# Mutating an antibody Fv against a GNAT family N-acetyltransferase

The target was a GNAT family N-acetyltransferase, possibly a single domain of the full protein. Its site included an acidic helical stretch (Asp49, Glu52, Glu53), a loop from Arg80 to Gly85, and a segment from Arg149 to His154.

Target sequence: MAALSFSPLRFSPQEIAEVVDLYTSNPEYCRAAGEYDPEDIRADRVEADLREESGTEGCEVLLARDARRQLVGLLCLLDRHPTDGQPWIGLLMVHGNSHRKGIGRLLANLVEERFRSEGRDGIRLAVLENNPAALAFWSSLGWQEIDRRADRQHGRPCIVMHKQLT

Starting Fv: VH: EVQLVQSGAEVKKPGSSVKVSCKASGGTFKNVEFSWVRQAPGQGLEWMGAIVPDTGVANYAQKFQGRVTITADESTSTAYMELSSLRSEDTAVYYCARGPVYHNSEPYWGQGTLVTVSS VL: NFMLTQPHSVSESPGKTVTISCTRSSGRIDKRSVQWYQQRPGSAPTTVIYEGDKRPSGVPDRFSGSIDSSSNSASLTISGLKTEDEADYYCQSTQLFSWAFIFGGGTKLTVL

Binder residues are marked HC (heavy chain) or LC (light chain), unmarked residues are the target's, and numbering is sequential along each chain. All structures and binding effects were computed, and none was tested experimentally. Each design was built on and compared with the reference, meaning the best design up to that point.

## HC Ala58Ile + HC Tyr102Ile

Carrying HC Ala58Ile + HC Tyr102Ile, the modeled complex appeared far less stable than the starting reference. HC Ala58, in CDR-H2, had only grazed Arg80, while HC Tyr102, in CDR-H3, had hydrogen-bonded to Arg149 and rested against it and Ala150. An isoleucine side chain cannot form that bond, but the design had no reliable pose, and neither mutation could be singled out.

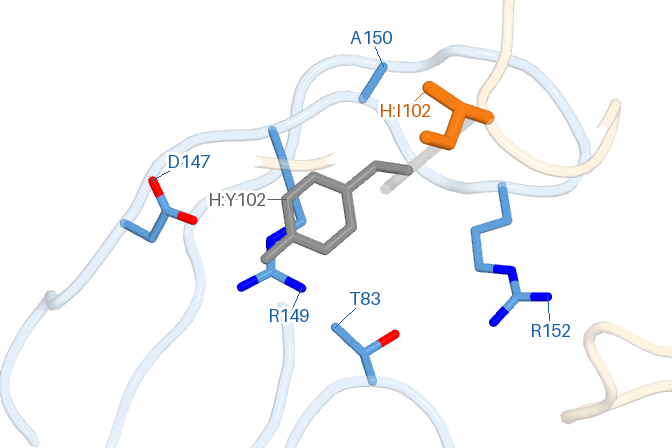
HC Tyr102Ile near Arg149, Ala150 and Arg152, with the old side chain gray, the new one orange and target residues blue. Only one of the repeated predictions is pictured each time, with dashes for its possible hydrogen bonds; the text follows the consensus of the predictions, so the two can differ.

## HC Asn59Phe

HC Asn59Phe tended to worsen predicted binding sharply. This CDR-H2 asparagine had hydrogen-bonded to Arg80 and the backbone of Pro82. The mutant could not be placed with confidence, plausibly because a bulky nonpolar ring had replaced a small polar anchor.

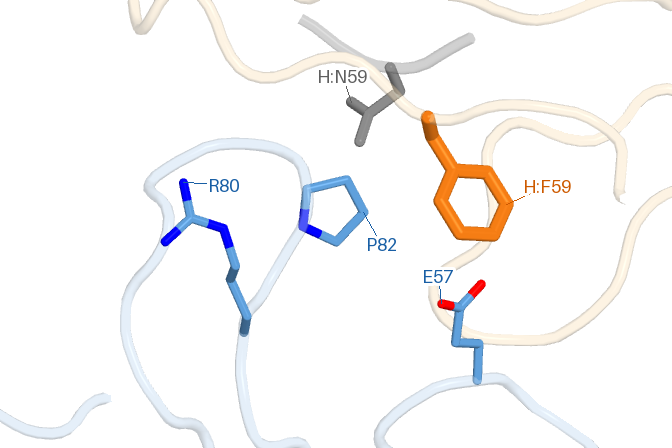
HC Asn59Phe with Glu57, Arg80 and Pro82.

## LC Lys31Leu + LC Arg32Tyr

Predicted binding after LC Lys31Leu + LC Arg32Tyr was far worse than the reference's. In CDR-L1, LC Lys31 had formed salt bridges with Glu35 and Asp49, and LC Arg32 with Glu52. No trustworthy pose emerged, but removing both positive charges opposite an acidic surface was a likely cause.

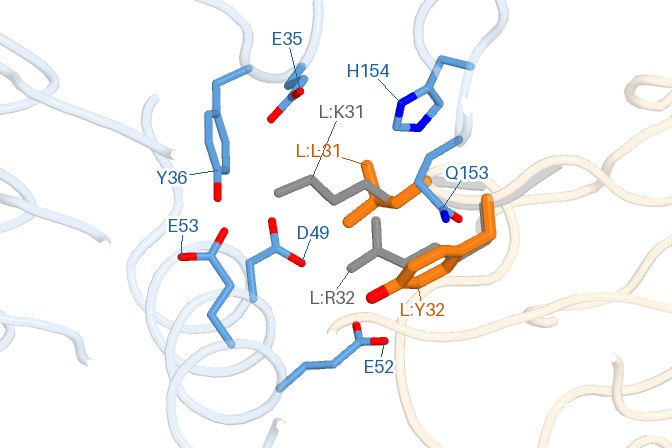
LC Lys31Leu + LC Arg32Tyr, laid onto the earlier pose, with Glu35, Asp49, Glu52 and His154.

## HC Ala58Asp + LC Thr94Gln

With HC Ala58Asp + LC Thr94Gln, the modeled complex appeared about as stable as the reference. HC Asp58 brushed Arg80 as alanine had. In CDR-L3, LC Gln94 gave up threonine's hydrogen bond to Gln153 and scarcely reached Arg152. New contacts may have compensated: HC His103 hydrogen-bonded to the Arg152 backbone, and LC Leu96 leaned on Glu52. The starting Fv remained the reference.

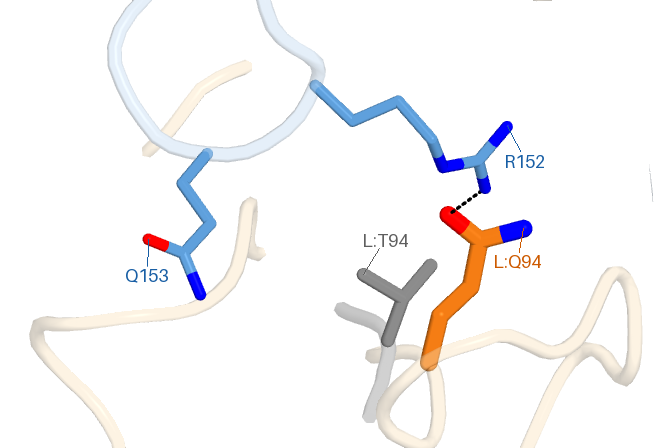
LC Thr94Gln with Arg152 and Gln153.

## LC Phe97Arg

LC Phe97Arg tended to improve predicted binding and was carried forward. The CDR-L3 phenylalanine had lain against Leu78 and His81. Arginine kept the Leu78 contact, reached Thr56 and Cys59, and formed a salt bridge with Glu53. Its long chain probably supplied packing while its charged tip suited the acidic helix. Elsewhere, LC Trp99 picked up His81, and LC Asp30 lost its salt bridge with Arg45.

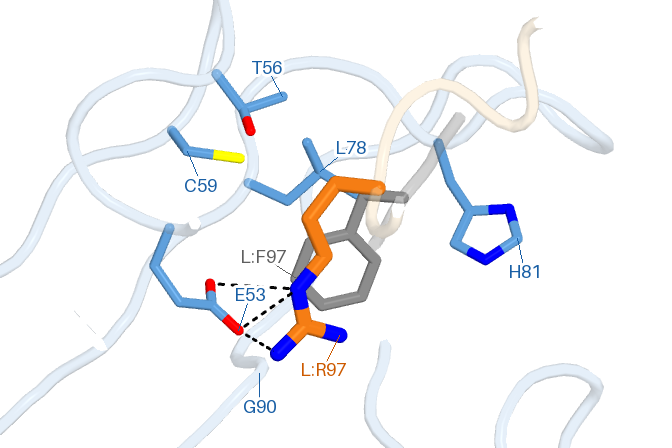
LC Phe97Arg with Glu53, Thr56, Cys59, Leu78 and His81.

## HC Asn104Ser + LC Leu96Phe

Computed binding after HC Asn104Ser + LC Leu96Phe was on par with the reference's, and neither mutation was kept. HC Asn104 had hydrogen-bonded to Arg152, which the shorter serine hardly reached. LC Phe96 retained leucine's contact with Glu53 but not Glu52. LC Gln95 lost a hydrogen bond to Thr56, while the LC Asp30 salt bridge with Arg45 returned, perhaps offsetting the losses.

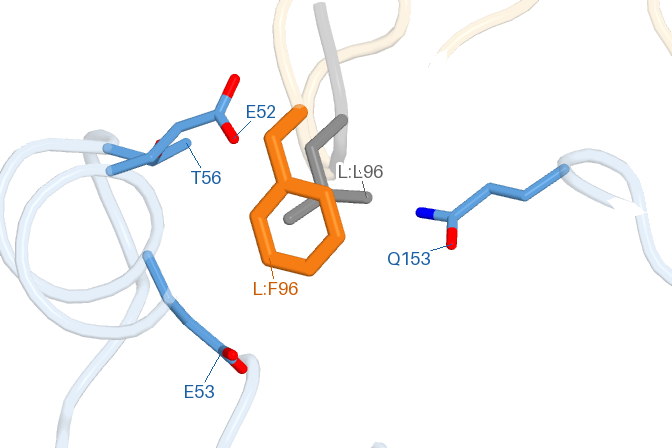
LC Leu96Phe with Glu52, Glu53, Thr56 and Gln153.

## LC Arg28Ile + LC Ser98Tyr

Carrying LC Arg28Ile + LC Ser98Tyr, the modeled complex appeared much less stable than the reference. LC Arg28 had paired with Asp49, despite lying near the like-charged Arg45, and LC Ser98 had only skimmed Thr56 and Pro82. Either the lost salt bridge or crowding by tyrosine could have mattered, and there was no dependable pose to tell them apart.

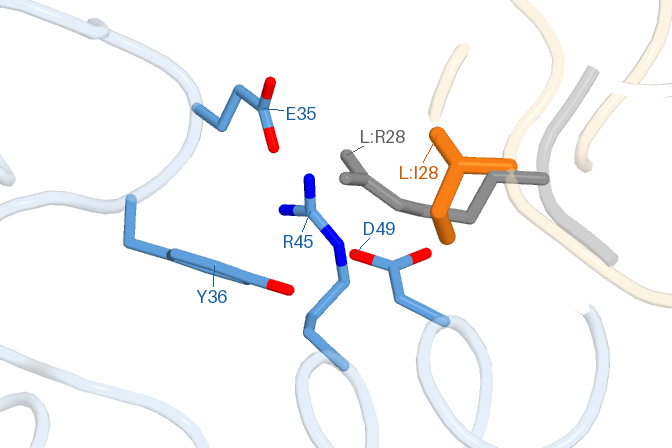
LC Arg28Ile with Glu35, Tyr36, Arg45 and Asp49.

## LC Arg32Asn + LC Ser33Asn

The pair LC Arg32Asn + LC Ser33Asn tended to improve predicted binding, giving a new reference. LC Arg32 had by then been resting against His154, and its replacement only grazed Glu52 and Gln153. LC Asn33 hydrogen-bonded to the Arg152 backbone, where serine had made no steady contact. The LC Lys31 backbone also gained a bond to Gln153, although HC Asn104 lost its bond to the Arg152 backbone. CDR-L1 probably fitted this segment better overall.

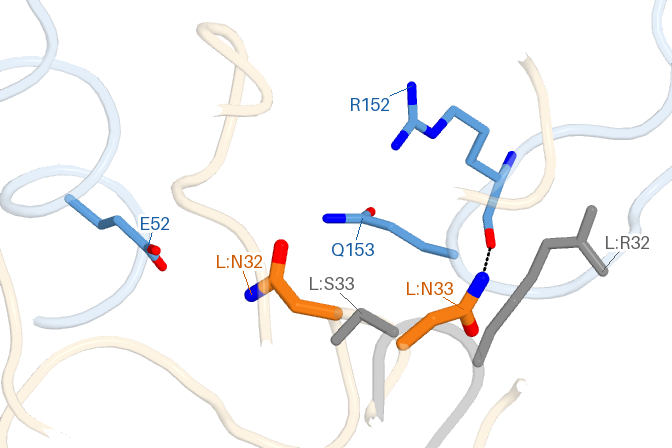
LC Arg32Asn + LC Ser33Asn with Glu52, Arg152 and Gln153, the old binder laid onto the new pose.

## HC Tyr102His + LC Arg97Tyr

Predicted binding after HC Tyr102His + LC Arg97Tyr was worse than the reference's. HC His102 lay against Arg149 and Ala150 without tyrosine's hydrogen bond. LC Tyr97 sat on Leu78 and His81, like the original phenylalanine, and gave up the Glu53 salt bridge. That loss probably contributed, though it was not isolated. LC Asn33 also lost its bond to Arg152, while LC Asn32 gained one to Gln153.

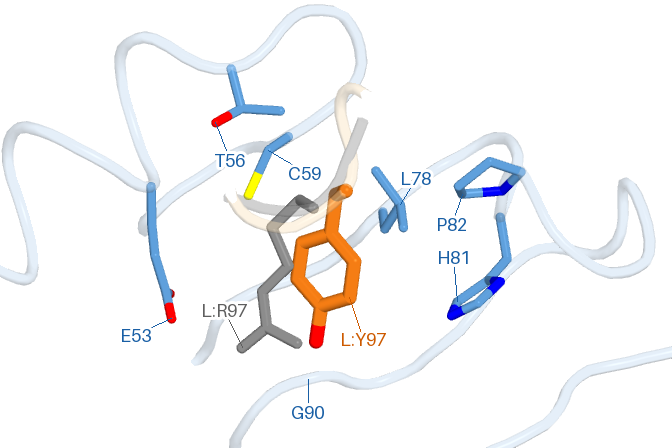
LC Arg97Tyr with Glu53, Thr56, Cys59, Leu78 and His81.

## HC Tyr102Gln + LC Trp99Gln

With HC Tyr102Gln + LC Trp99Gln, the modeled complex appeared far less stable than the reference. HC Tyr102 had contacted Thr83 and Arg149, and LC Trp99 had spanned His81, Pro82, Thr83 and Arg152. Glutamine probably could not replace an indole ring bridging two target loops, though the paired mutations and the lack of a credible pose left this uncertain.

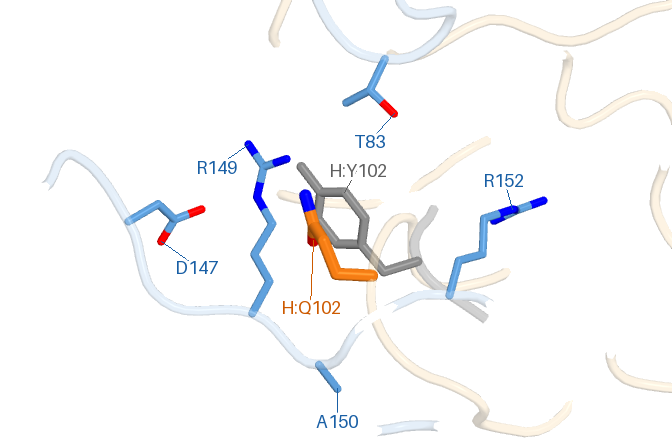
HC Tyr102Gln with Thr83, Arg149, Ala150 and Arg152.

## LC Asn33Glu

LC Asn33Glu tended to leave predicted binding alone and was not adopted. Glutamate lost the hydrogen bond to the Arg152 backbone and merely brushed Gln153, and the LC Lys31 backbone bond to Gln153 disappeared too. The contacts did not explain why this cost so little.

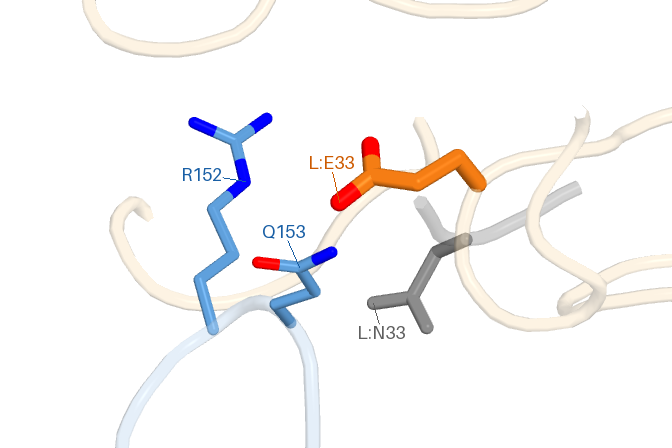
LC Asn33Glu with Arg152 and Gln153.

## HC Val57Tyr + LC Asn33Asp

Computed binding after HC Val57Tyr + LC Asn33Asp was worse than the reference's. HC Tyr57 extended valine's contact with Thr83 and Asp84 to Pro82 and Gly85, while LC Asp33 lost steady contact with the target. The pose shifted, HC Ala58 and HC Asn59 lost their hydrogen bonds to Arg80, and HC Thr55 came off Asp84. The larger ring may have dislodged CDR-H2, but the aspartate could also have contributed.

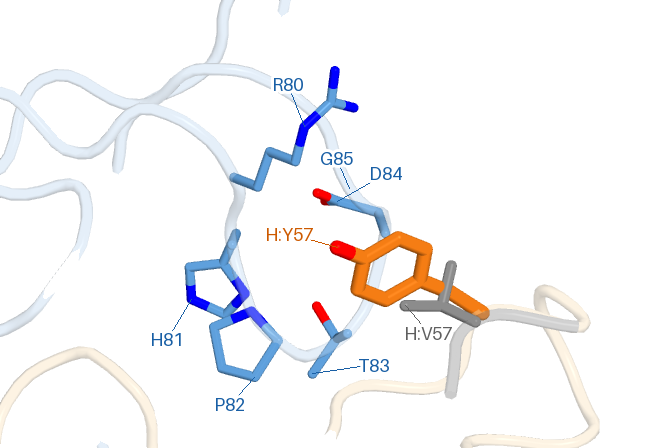
HC Val57Tyr with the target loop from Arg80 to Gly85.

## HC Tyr102Asp + LC Lys31Arg

Carrying HC Tyr102Asp + LC Lys31Arg, the modeled complex appeared more stable than the reference, and both mutations were kept. HC Asp102 lost tyrosine's hydrogen bond to Arg149, but lay against Arg149 and Ala150 and formed a backbone-to-backbone bond with Arg152. LC Arg31 kept the Asp49 salt bridge and exchanged Glu35 for Glu53. HC Asn104 lost its remaining bond to Arg152. Both new residues plausibly suited the nearby charges, although the aspartate formed no salt bridge.

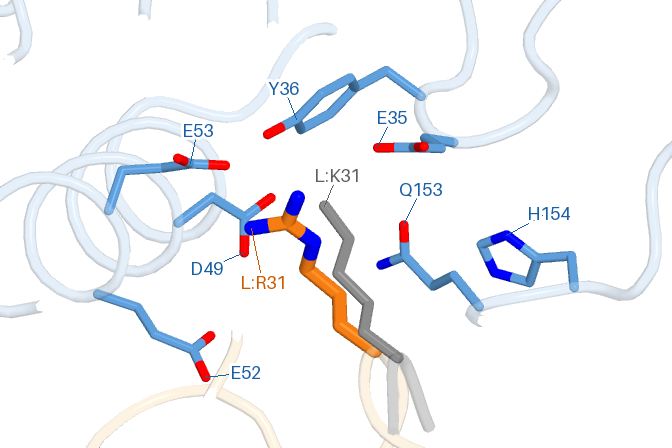
LC Lys31Arg with Glu35, Asp49, Glu53 and Gln153.

## LC Gln95Lys + LC Leu96Gly

The pair LC Gln95Lys + LC Leu96Gly tended to worsen predicted binding and was dropped. LC Lys95 lost glutamine's hydrogen bond to Thr56 and only skimmed Glu52 and Gly55. LC Gly96 made a backbone bond to Glu52 but lacked leucine's packing against Glu52 and Glu53. A looser CDR-L3 may have unsettled the wider interface, since LC Arg97 left Thr56, HC Thr55 stopped packing against Thr83, and HC Asp102 lost its bond to Arg152.

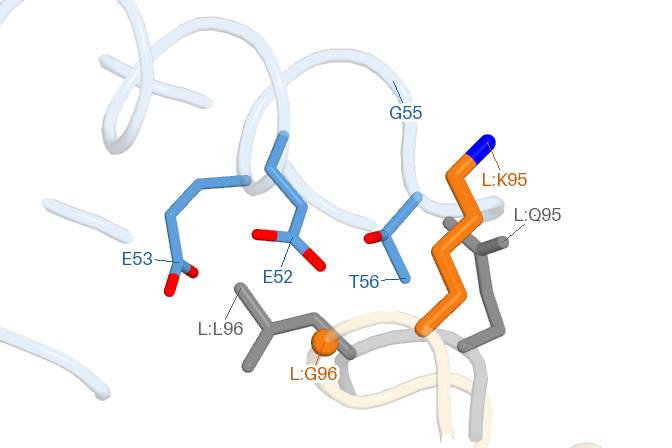
LC Gln95Lys + LC Leu96Gly with Glu52, Glu53, Gly55 and Thr56.

## The resulting Fv and the target's preferences

The best design carried HC Tyr102Asp + LC Lys31Arg + LC Arg32Asn + LC Ser33Asn + LC Phe97Arg. It was predicted to bind far better than the starting Fv, with moderate confidence in the modeled interface.

Final Fv: VH: EVQLVQSGAEVKKPGSSVKVSCKASGGTFKNVEFSWVRQAPGQGLEWMGAIVPDTGVANYAQKFQGRVTITADESTSTAYMELSSLRSEDTAVYYCARGPVDHNSEPYWGQGTLVTVSS VL: NFMLTQPHSVSESPGKTVTISCTRSSGRIDRNNVQWYQQRPGSAPTTVIYEGDKRPSGVPDRFSGSIDSSSNSASLTISGLKTEDEADYYCQSTQLRSWAFIFGGGTKLTVL

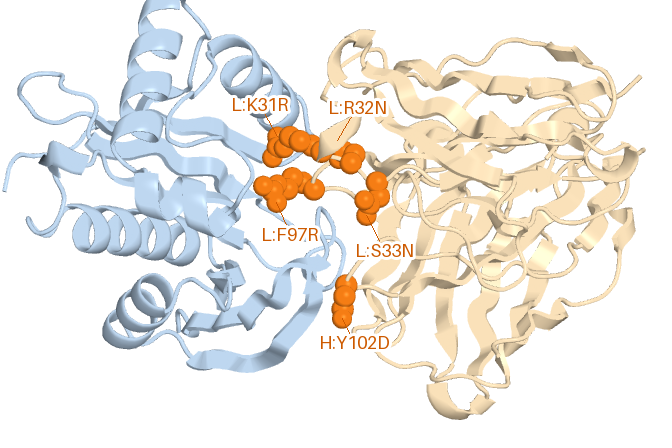
The whole final complex, with the target pale blue, the binder pale orange and the mutated side chains as orange spheres.

The predictions favored long, positive side chains facing the acidic helix. The clearest case was arginine at LC 97, the only improvement traced to a single mutation, while LC Arg28 and LC Arg31 supplied further salt bridges. Along the Arg80 loop, they favored the compact, hydrogen-bonding HC Asn59, with HC Thr55, HC Val57 and the broad ring of LC Trp99 providing packing. Around Arg152, the preferred design combined acidic HC Glu33 and HC Asp102 with polar LC Asn33, although glutamate did about as well at that last position.

The predictions argued against bulky rings at HC 59 and possibly HC 57. On the less direct evidence of paired mutations, they also disfavored removing the positive charge at LC 28, 31 or 97, or stripping the packing side chains from LC 96 and 99.